An exposed stretch of β-strands poses a mixed chemical problem: a binder must cover nonpolar side chains while finding partners for the charges and backbone groups between them. Here that surface belongs to a putative phage head-tail adaptor, and the binder is a nanobody. All structures and binding outcomes below are computer predictions, not measurements.

The target sequence is: MADNRSAGSLYYKVALYKREMVSDGMGNEVGQWVEQFQTRAEFIHLRGGESVLAARLQGKHTQVIRVRNSSNTRLISTDWMLRDVRTGKSFNIRDIEHEVNRQFISLTCESGVATG

The starting nanobody is: QVQLVESGGGLVQAGGSLRLSCAASGFTVRYATSYWYRQAPGKEREWVAAISGSSGSTRYADSVKGRFTISRDNAKNTVYLQMNSLKPEDTAVYYCNVLELSGRTGFLDYWGQGTQVTVSA

Co-folded model of the target and the binder:
Amino acid sequence: MADNRSAGSLYYKVALYKREMVSDGMGNEVGQWVEQFQTRAEFIHLRGGESVLAARLQGKHTQVIRVRNSSNTRLISTDWMLRDVRTGKSFNIRDIEHEVNRQFISLTCESGVATG
Amino acid sequence: QVQLVESGGGLVQAGGSLRLSCAASGFTVRYATSYWYRQAPGKEREWVAAISGSSGSTRYADSVKGRFTISRDNAKNTVYLQMNSLKPEDTAVYYCNVLELSGRTGFLDYWGQGTQVTVSA
């Protein structure tokens, strides 16, 4: 049975960013986050556990973000970042899991404590 | 000290224009993606426009396409939002937001204090 928590739950829109190096015109390269695509997503909170508690004590928030499997989302790598388009909240991507039914990809993401 | 300071908000009649400015200090906007967001009373914050780092490509929310233009002046370290053909539903506090790469794969996410735009019928 497919877990289809699914169609109505993709309310969020996220932008995926890859780090790219660009020339500064003076022989140096500068890194920047470059948006690759946007896609709909489901935001799933992990239930409590020792690893979630340890991350919160370090001021980190773990968020599982679920996207449809597509030619774009298959490109996502753990050195990319993700941003909730509506709110502007940003996350690093720490782990990527392709779901058994191949309809979805689950991203384990982290945000930090807000800075100034 | 890092700051983003918005200015240029105010009261304007429908059909009018305003230009918002977001002056950055303590970092450069040239290699960072810059955004405008807005929040109307009683509503959630929503994205309005973005301009990418070195490429300068722009994107807009459907509700503002053709009326608003985001731009950047790297020499002044300032991001702008030109708002034309304003409608009462554009009334909101407008926020500047800049996303900068930190280290190899980290990010710094800067937000301004906001500037009020009020469009009267």
């Amino acid at each position: 049975m497919a877990d289809n928590r699914s169609a109505g739950s993709l309310y969020y829109k996220v932008a995926l960013y890859k780090r790219e190096m660009v020339s500064d015109g003076m022989g140096n390269e500068v890194g920047q986050w470059v948006e690759q695509f946007q896609t709909r997503a489901e935001f799933i909170h992990l239930r409590g556990g020792e690893s979630v508690l340890a991350a919160r004590l370090q001021g980190k928030h773990t968020q599982v973000i679920r996207v449809r499997n597509s030619s774009n989302t298959r490109l996502i790598s753990t050195d990319w970042m993700l941003r909730d388009v509506r709110t502007g909240k940003s996350f690093n991507i720490r782990d990527i899991e392709h779901e058994v039914n191949r309809q979805f990809i689950s991203l384990t993401c982290e945000s930090g404590v807000a800075t100034g | 000290q890092v700051q983003l300071v918005e200015s240029g908000g105010g009261l304007v009649q429908a059909g009018g224009s305003l230009r918002l400015s977001c002056a950055a200090s303590g970092f450069t906007v040239r290699y960072a993606t810059s955004y405008w967001y807005r929040q109307a009373p009683g509503k959630e914050r929503e994205w309005v426009a973005a301009i990418s780092g070195s490429s300068g490509s722009t994107r807009y929310a459907d509700s503002v396409k053709g009326r608003f233009t985001i731009s950047r002046d790297n020499a002044k370290n300032t991001v702008y939002l030109q708002m034309n053909s304003l409608k009462p539903e554009d009334t909101a506090v407008y926020y500047c937001n800049v996303l900068e790469l930190s280290g190899r794969t980290g990010f710094l996410d800067y937000w301004g204090q906001g500037t009020q735009v009020t469009v009267s019928a």

Numbering runs sequentially along each chain, not by an antibody scheme. At the outset, the binder's CDR3 loop spreads across the target's Tyr17, Trp33, Met81 and Ser90 to Asn92, while its framework meets the target's Val85 to Gly88. Binder Glu44, Arg59 and Asp109 form salt bridges with target Arg86, Glu35 and Arg83, respectively. Each mutant is made from, and compared with, the best design so far, called the working design.

L99M+G106H+D109Y is predicted to impair binding severely. In the starting CDR3, Leu99 rests on target Tyr17 and Met81, the Gly106 backbone hydrogen-bonds to target Trp33, and Asp109 pairs with target Arg83. The mutant cannot be placed reliably, so its contacts are unknown. Removing the charge is one plausible cause, and the starting design stays.

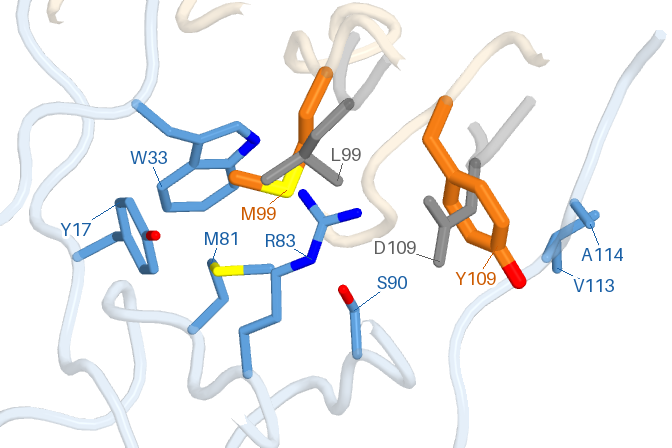
L99M and D109Y near target Tyr17, Met81 and Arg83, with old side chains gray, new ones orange and target residues blue. Dashes in these pictures mark polar contacts in a single prediction; a bond that most other predictions lack is treated as absent in the text.

Y35F+L101F+T105S is expected to enhance affinity. In CDR1, Phe35 gives up the tyrosine's hydrogen bond to target Tyr17 but still lies against target Arg83. In CDR3, Phe101 meets the same target residues as leucine (Arg19, Gly31, Gln32 and Trp33), perhaps covering them better with its flat ring. Ser105 keeps the backbone bond to target Asn92, and binder Phe107 now reaches target Trp33. All three mutations enter the working design, their separate contributions unknown.

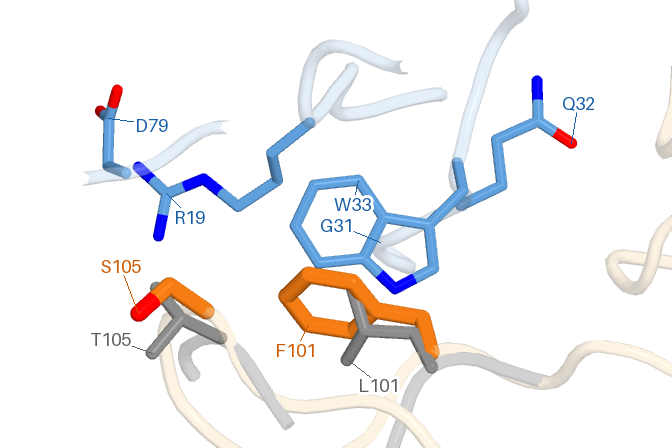
L101F and T105S with target Arg19, Gly31, Gln32, Trp33 and Asp79.

G53H+L99I is expected to hurt. In CDR2, His53 reaches target Gln32 and Val34, where glycine only grazed Gln32. However, Ile99 keeps only Tyr17 of leucine's target partners, losing Trp33 and Met81, and binder Phe101 loses target Gln32. Branching nearer the backbone may suit this nonpolar patch less well. Neither mutation is kept.

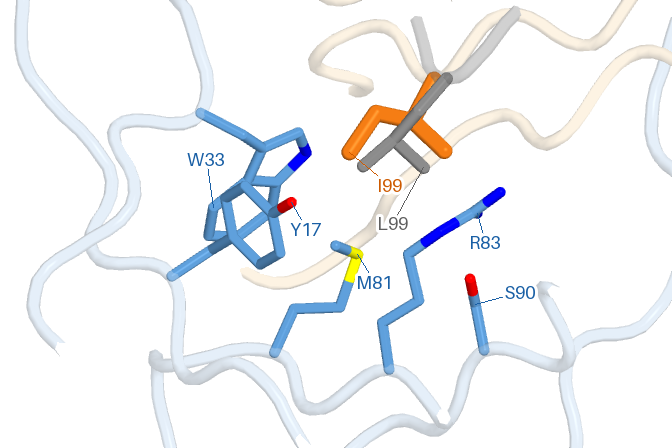
L99I beside target Tyr17, Trp33 and Met81.

With G53A+G103S, binding is predicted to improve. The methyl group of Ala53 settles against target Gln32, while CDR3 position 103 has no lasting contact before or after. Binder Ser54 loses its backbone bond to that glutamine, and Phe107 leaves target Trp33. Filling a small gap may outweigh these losses, although serine could also act through loop shape. Both mutations are carried forward.

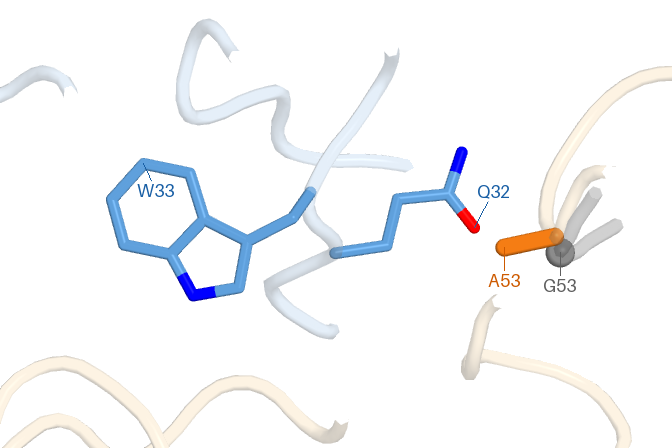
G53A next to target Gln32 and Trp33.

T33V+S105N is expected to help. In CDR1, Thr33 hydrogen-bonded to the backbone of target Trp33; valine, similar in shape but nonpolar, instead lies against that tryptophan and target Tyr17. Binder Leu99 loses both contacts, so valine may be taking over the aromatic patch. Asn105 preserves the backbone bond to target Asn92. The pair joins the working design.

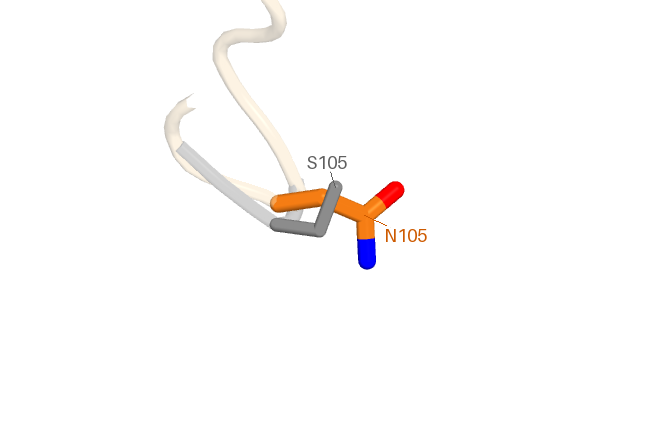
S105N, with no target residue close enough to be drawn.

Y31W+F101W+F107K is expected to reduce affinity sharply. Tyr31 of CDR1 covers target Val22, Asp24 and Val30, Phe101 sits by target Trp33, and Phe107 spans target Met81, Ser90 to Asn92 and Gly112. No dependable complex emerges for the mutant, which is discarded. Larger rings may crowd the first two sites, and lysine brings charge to a largely uncharged surface.

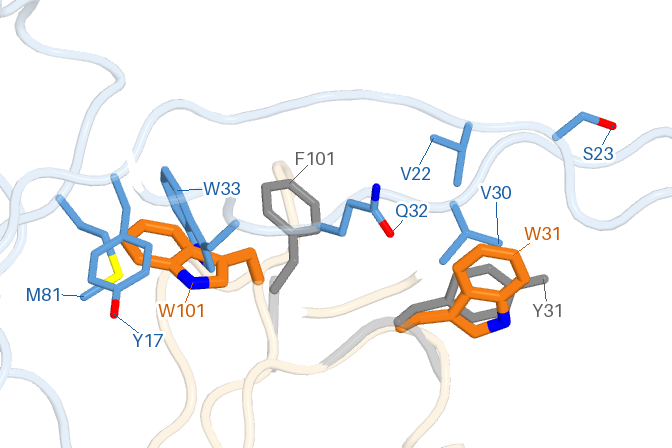
Y31W and F101W laid onto the earlier design's pose, near target Val22, Val30, Gln32 and Trp33.

F35E+R59N is predicted to impair binding greatly. It removes both the binder's ring beside target Arg83 and its CDR2 salt bridge to target Glu35. Glutamate might seem a natural partner for arginine, but the mutant's placement is too uncertain to show any such pairing. The working design is unchanged.

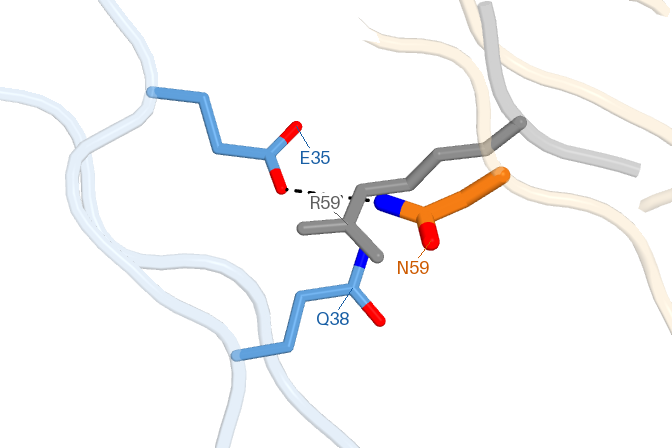
R59N near target Glu35 and Gln38.

For G106L+F107Y, the prediction is reduced affinity. Tyr107 keeps most of phenylalanine's contacts, adds target Trp33 and Val113, and hydrogen-bonds to the target's Ser90 backbone. Leu106 touches target Asn92, but the bond from glycine's backbone to Trp33 disappears, as do those from binder Asn105 to target Asn92 and binder Tyr37 to target Arg83. The gains apparently do not repay these losses, and the mutant is dropped.

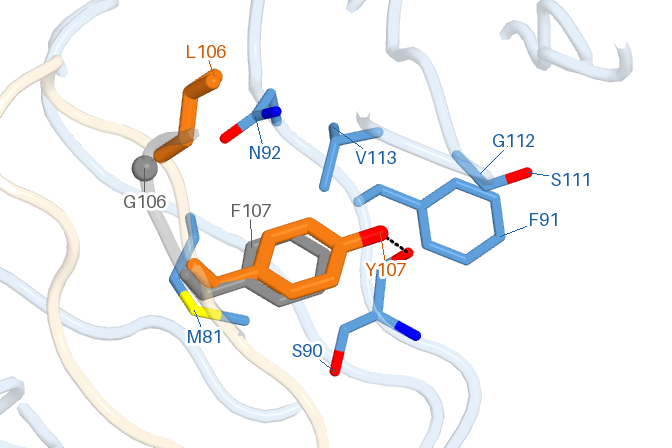
G106L and F107Y with target Met81, Ser90, Phe91, Asn92 and Val113.

Y31F+L99H is expected to hurt badly. The binder loses a hydroxyl near target Asp24 and replaces the leucine on target Met81 with a polar ring. Histidine is plausibly a poor neighbor for methionine, but without a trustworthy model of the complex, the mutations cannot be judged separately. Both are rejected.

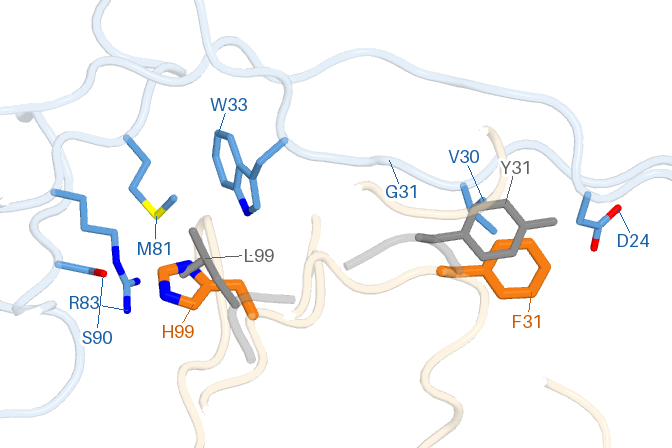
Y31F and L99H near target Asp24, Val30, Trp33 and Met81.

Y31H+F107N is predicted to impair binding. His31 keeps target Val30 and hydrogen-bonds to target Gln32, but loses Val22 and Asp24. Asn107 abandons phenylalanine's whole patch and merely brushes target Ala114. Binder Arg45 and Asn105 also lose hydrogen bonds, though Asp109 gains one. Smaller polar groups seem unable to replace the broad rings, which stay in the working design.

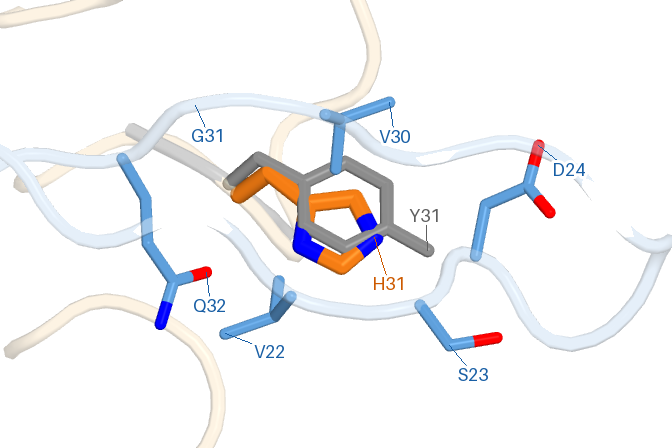
Y31H among target Val22, Asp24, Val30 and Gln32.

S54R+S103R+N105S is expected to leave affinity about the same. Arg54 trades serine's hydrogen bond to target Gln32 for contact with Val22 and Gln32, Arg103 forms a salt bridge with target Glu29, and Ser105 retains the backbone bond. Meanwhile, binder Tyr31 loses target Asp24 and Phe101 loses target Gln32. Gains and losses may cancel, and the mutant is not adopted.

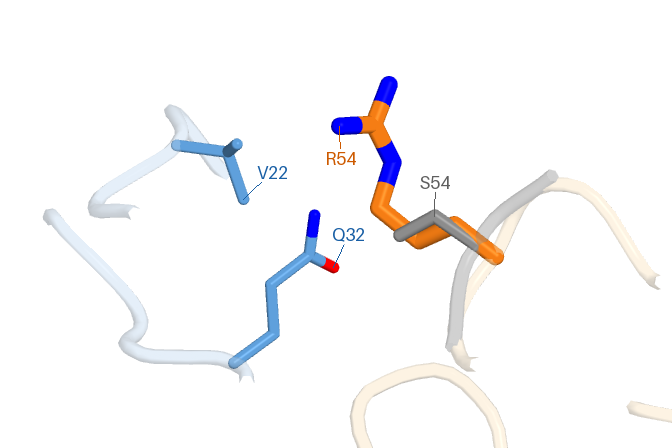
S54R beside target Val22 and Gln32.

S54Q+G106L is expected to reduce affinity. Gln54 touches target Gln32 without serine's hydrogen bond, and Leu106 only skims target Trp33 and Asn92, again without the backbone bond. Since arginine at 54 gave up the same serine bond in a neutral mutant, the loss of glycine is the likelier cause. Neither change is retained.

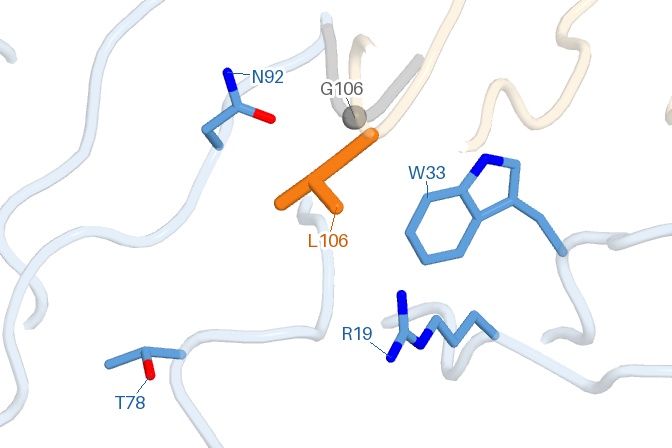
G106L near target Arg19, Trp33 and Asn92.

G106W+Y110L is predicted to hurt. Despite its size, Trp106 hardly reaches target Asn92 and loses the bond to Trp33, while Leu110 in CDR3 gives up tyrosine's contact with target Thr115. Binder Leu99 and Asp109 gain contacts, evidently too little to compensate. Glycine may allow a backbone approach that larger residues prevent, and the working design keeps it.

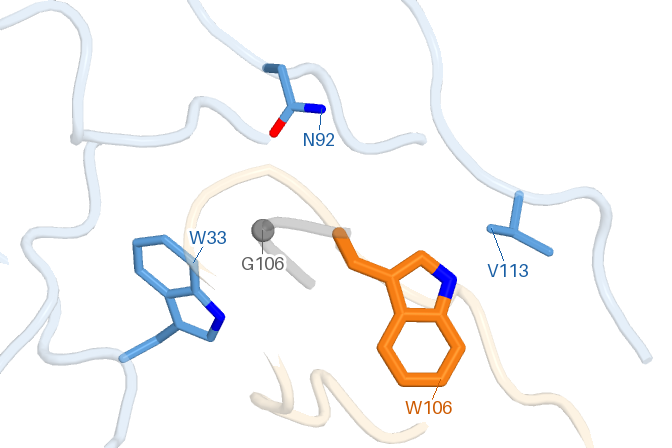
G106W with target Trp33, Asn92 and Val113.

Y31K+V33N+N105L is predicted to impair binding. Lys31 makes only glancing contact with target Asp24, Val30 and Gln32. Asn33 exchanges valine's contact with the aromatic patch for a bond to the target's Trp33 backbone, and binder Ala53 and Ser54 lose their hold on target Gln32. Leu105 keeps its backbone bond, so the more polar CDR1 is the likelier culprit. The mutant is set aside.

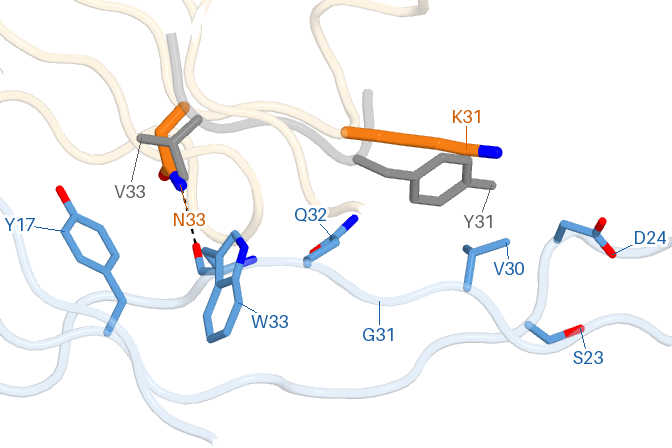
Y31K and V33N near target Tyr17, Asp24, Val30, Gln32 and Trp33.

F35M+F101L is expected to reduce affinity greatly. Met35 still meets target Arg83, and Leu101 touches the same residues as phenylalanine, so the direct contacts explain little. However, the binder's framework Tyr37 loses hydrogen bonds to target Arg83 and the Val85 backbone. The ring at 35 may help position this neighbor. Both phenylalanines remain.

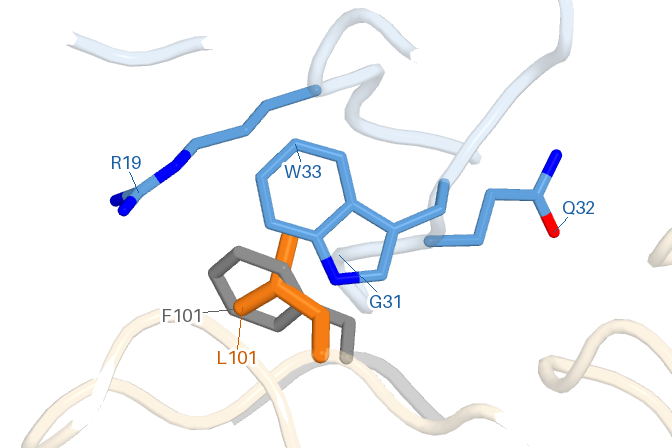
F101L against target Arg19, Gly31, Gln32 and Trp33.

F35W+F101Y+D109R is predicted to hurt severely. It enlarges two binder rings and reverses the charge of Asp109, which pairs with target Arg83 and bonds through its backbone to target Thr115. No credible binding arrangement is found. Repulsion between arginines or crowding by tryptophan could be responsible, and nothing is carried forward.

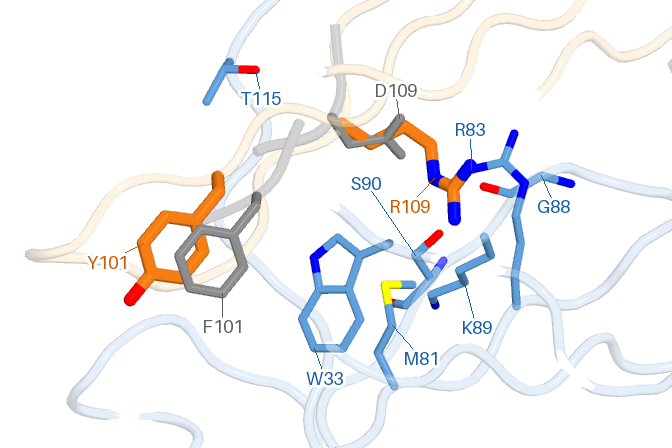
F101Y and D109R laid onto the earlier design's pose, near target Trp33, Arg83 and Thr115.

F101Y+N105I leaves predicted binding essentially unchanged. Tyr101 keeps phenylalanine's contacts and Ile105 keeps the backbone bond to target Asn92, although binder Tyr37 loses its bond to target Arg83. This tolerance suggests that the previous mutant's trouble lay at 35 or 109. The working design stands.

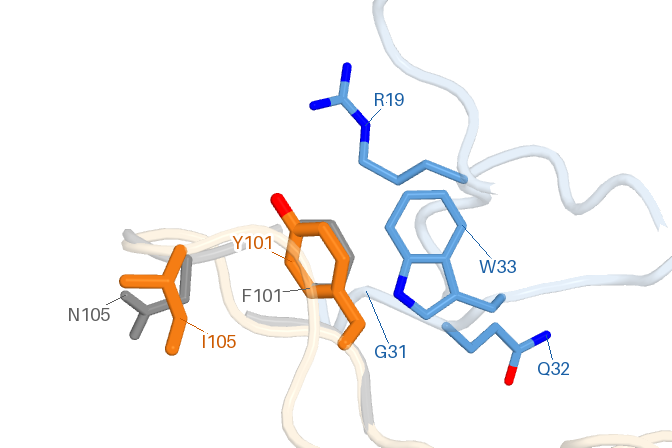
F101Y and N105I, with target Arg19, Gly31, Gln32 and Trp33.

F35A+S54P+Y110M is expected to impair binding markedly. Ala35 no longer reaches target Arg83, Pro54 exchanges the bond to target Gln32 for contact with Val34, and Met110 leaves target Thr115. Binder Tyr37 loses its bonds to target Arg83, Val85 and Gly88, again suggesting that it depends on the ring at 35. These mutations are also rejected.

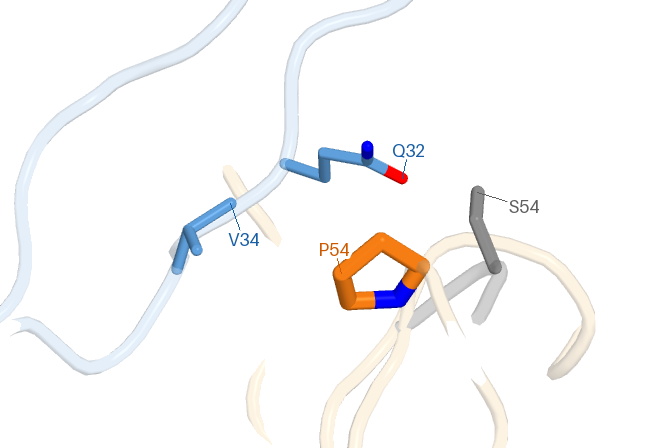
S54P near target Gln32 and Val34.

The best design overall therefore carries T33V+Y35F+G53A+L101F+G103S+T105N. Its interface is modeled with confidence, and it is predicted to bind far better than the starting nanobody.

Its sequence is: QVQLVESGGGLVQAGGSLRLSCAASGFTVRYAVSFWYRQAPGKEREWVAAISASSGSTRYADSVKGRFTISRDNAKNTVYLQMNSLKPEDTAVYYCNVLEFSSRNGFLDYWGQGTQVTVSA

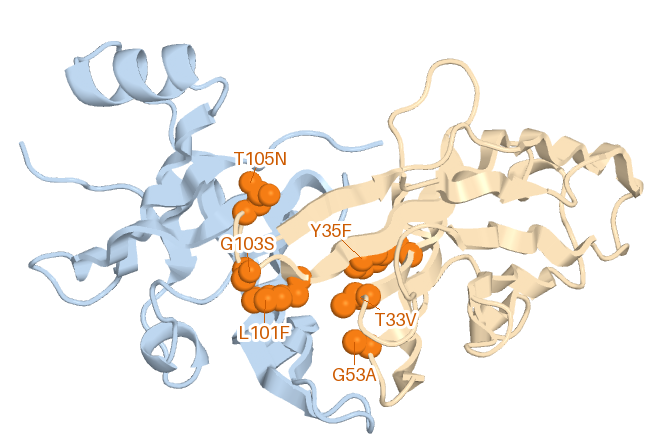
The final complex, with the target pale blue, the binder pale orange and side chains that differ from the start as orange spheres.

For this target, the predictions favor broad aromatic coverage, with the caution that every mutation was tested alongside others. The preferred binder has Tyr31 over target Val22 and Val30, Phe35 against target Arg83, phenylalanine or tyrosine at 101 beside target Trp33, and Phe107 across target Met81 and Ser90 to Asn92. Nonpolar residues fill in around the rings: Val33 on target Tyr17 and Trp33, Ala53 on target Gln32, and Leu99 on target Met81.

The favored polar framework of contacts keeps binder Asp109 and Tyr37 on target Arg83, binder Arg59 on target Glu35 and binder Glu44 on target Arg86, with Gly106 offering its backbone to target Trp33. Binder position 105 bonds through its backbone and accepts varied side chains, and 103 also appears permissive. The predictions argue against bulk at 106, small polar or charged replacements for the rings, tryptophan at 31, 35 or 101, and loss of the acid at 109. A new hydrogen bond or salt bridge is not expected to help by default, especially when existing contacts are lost in making it.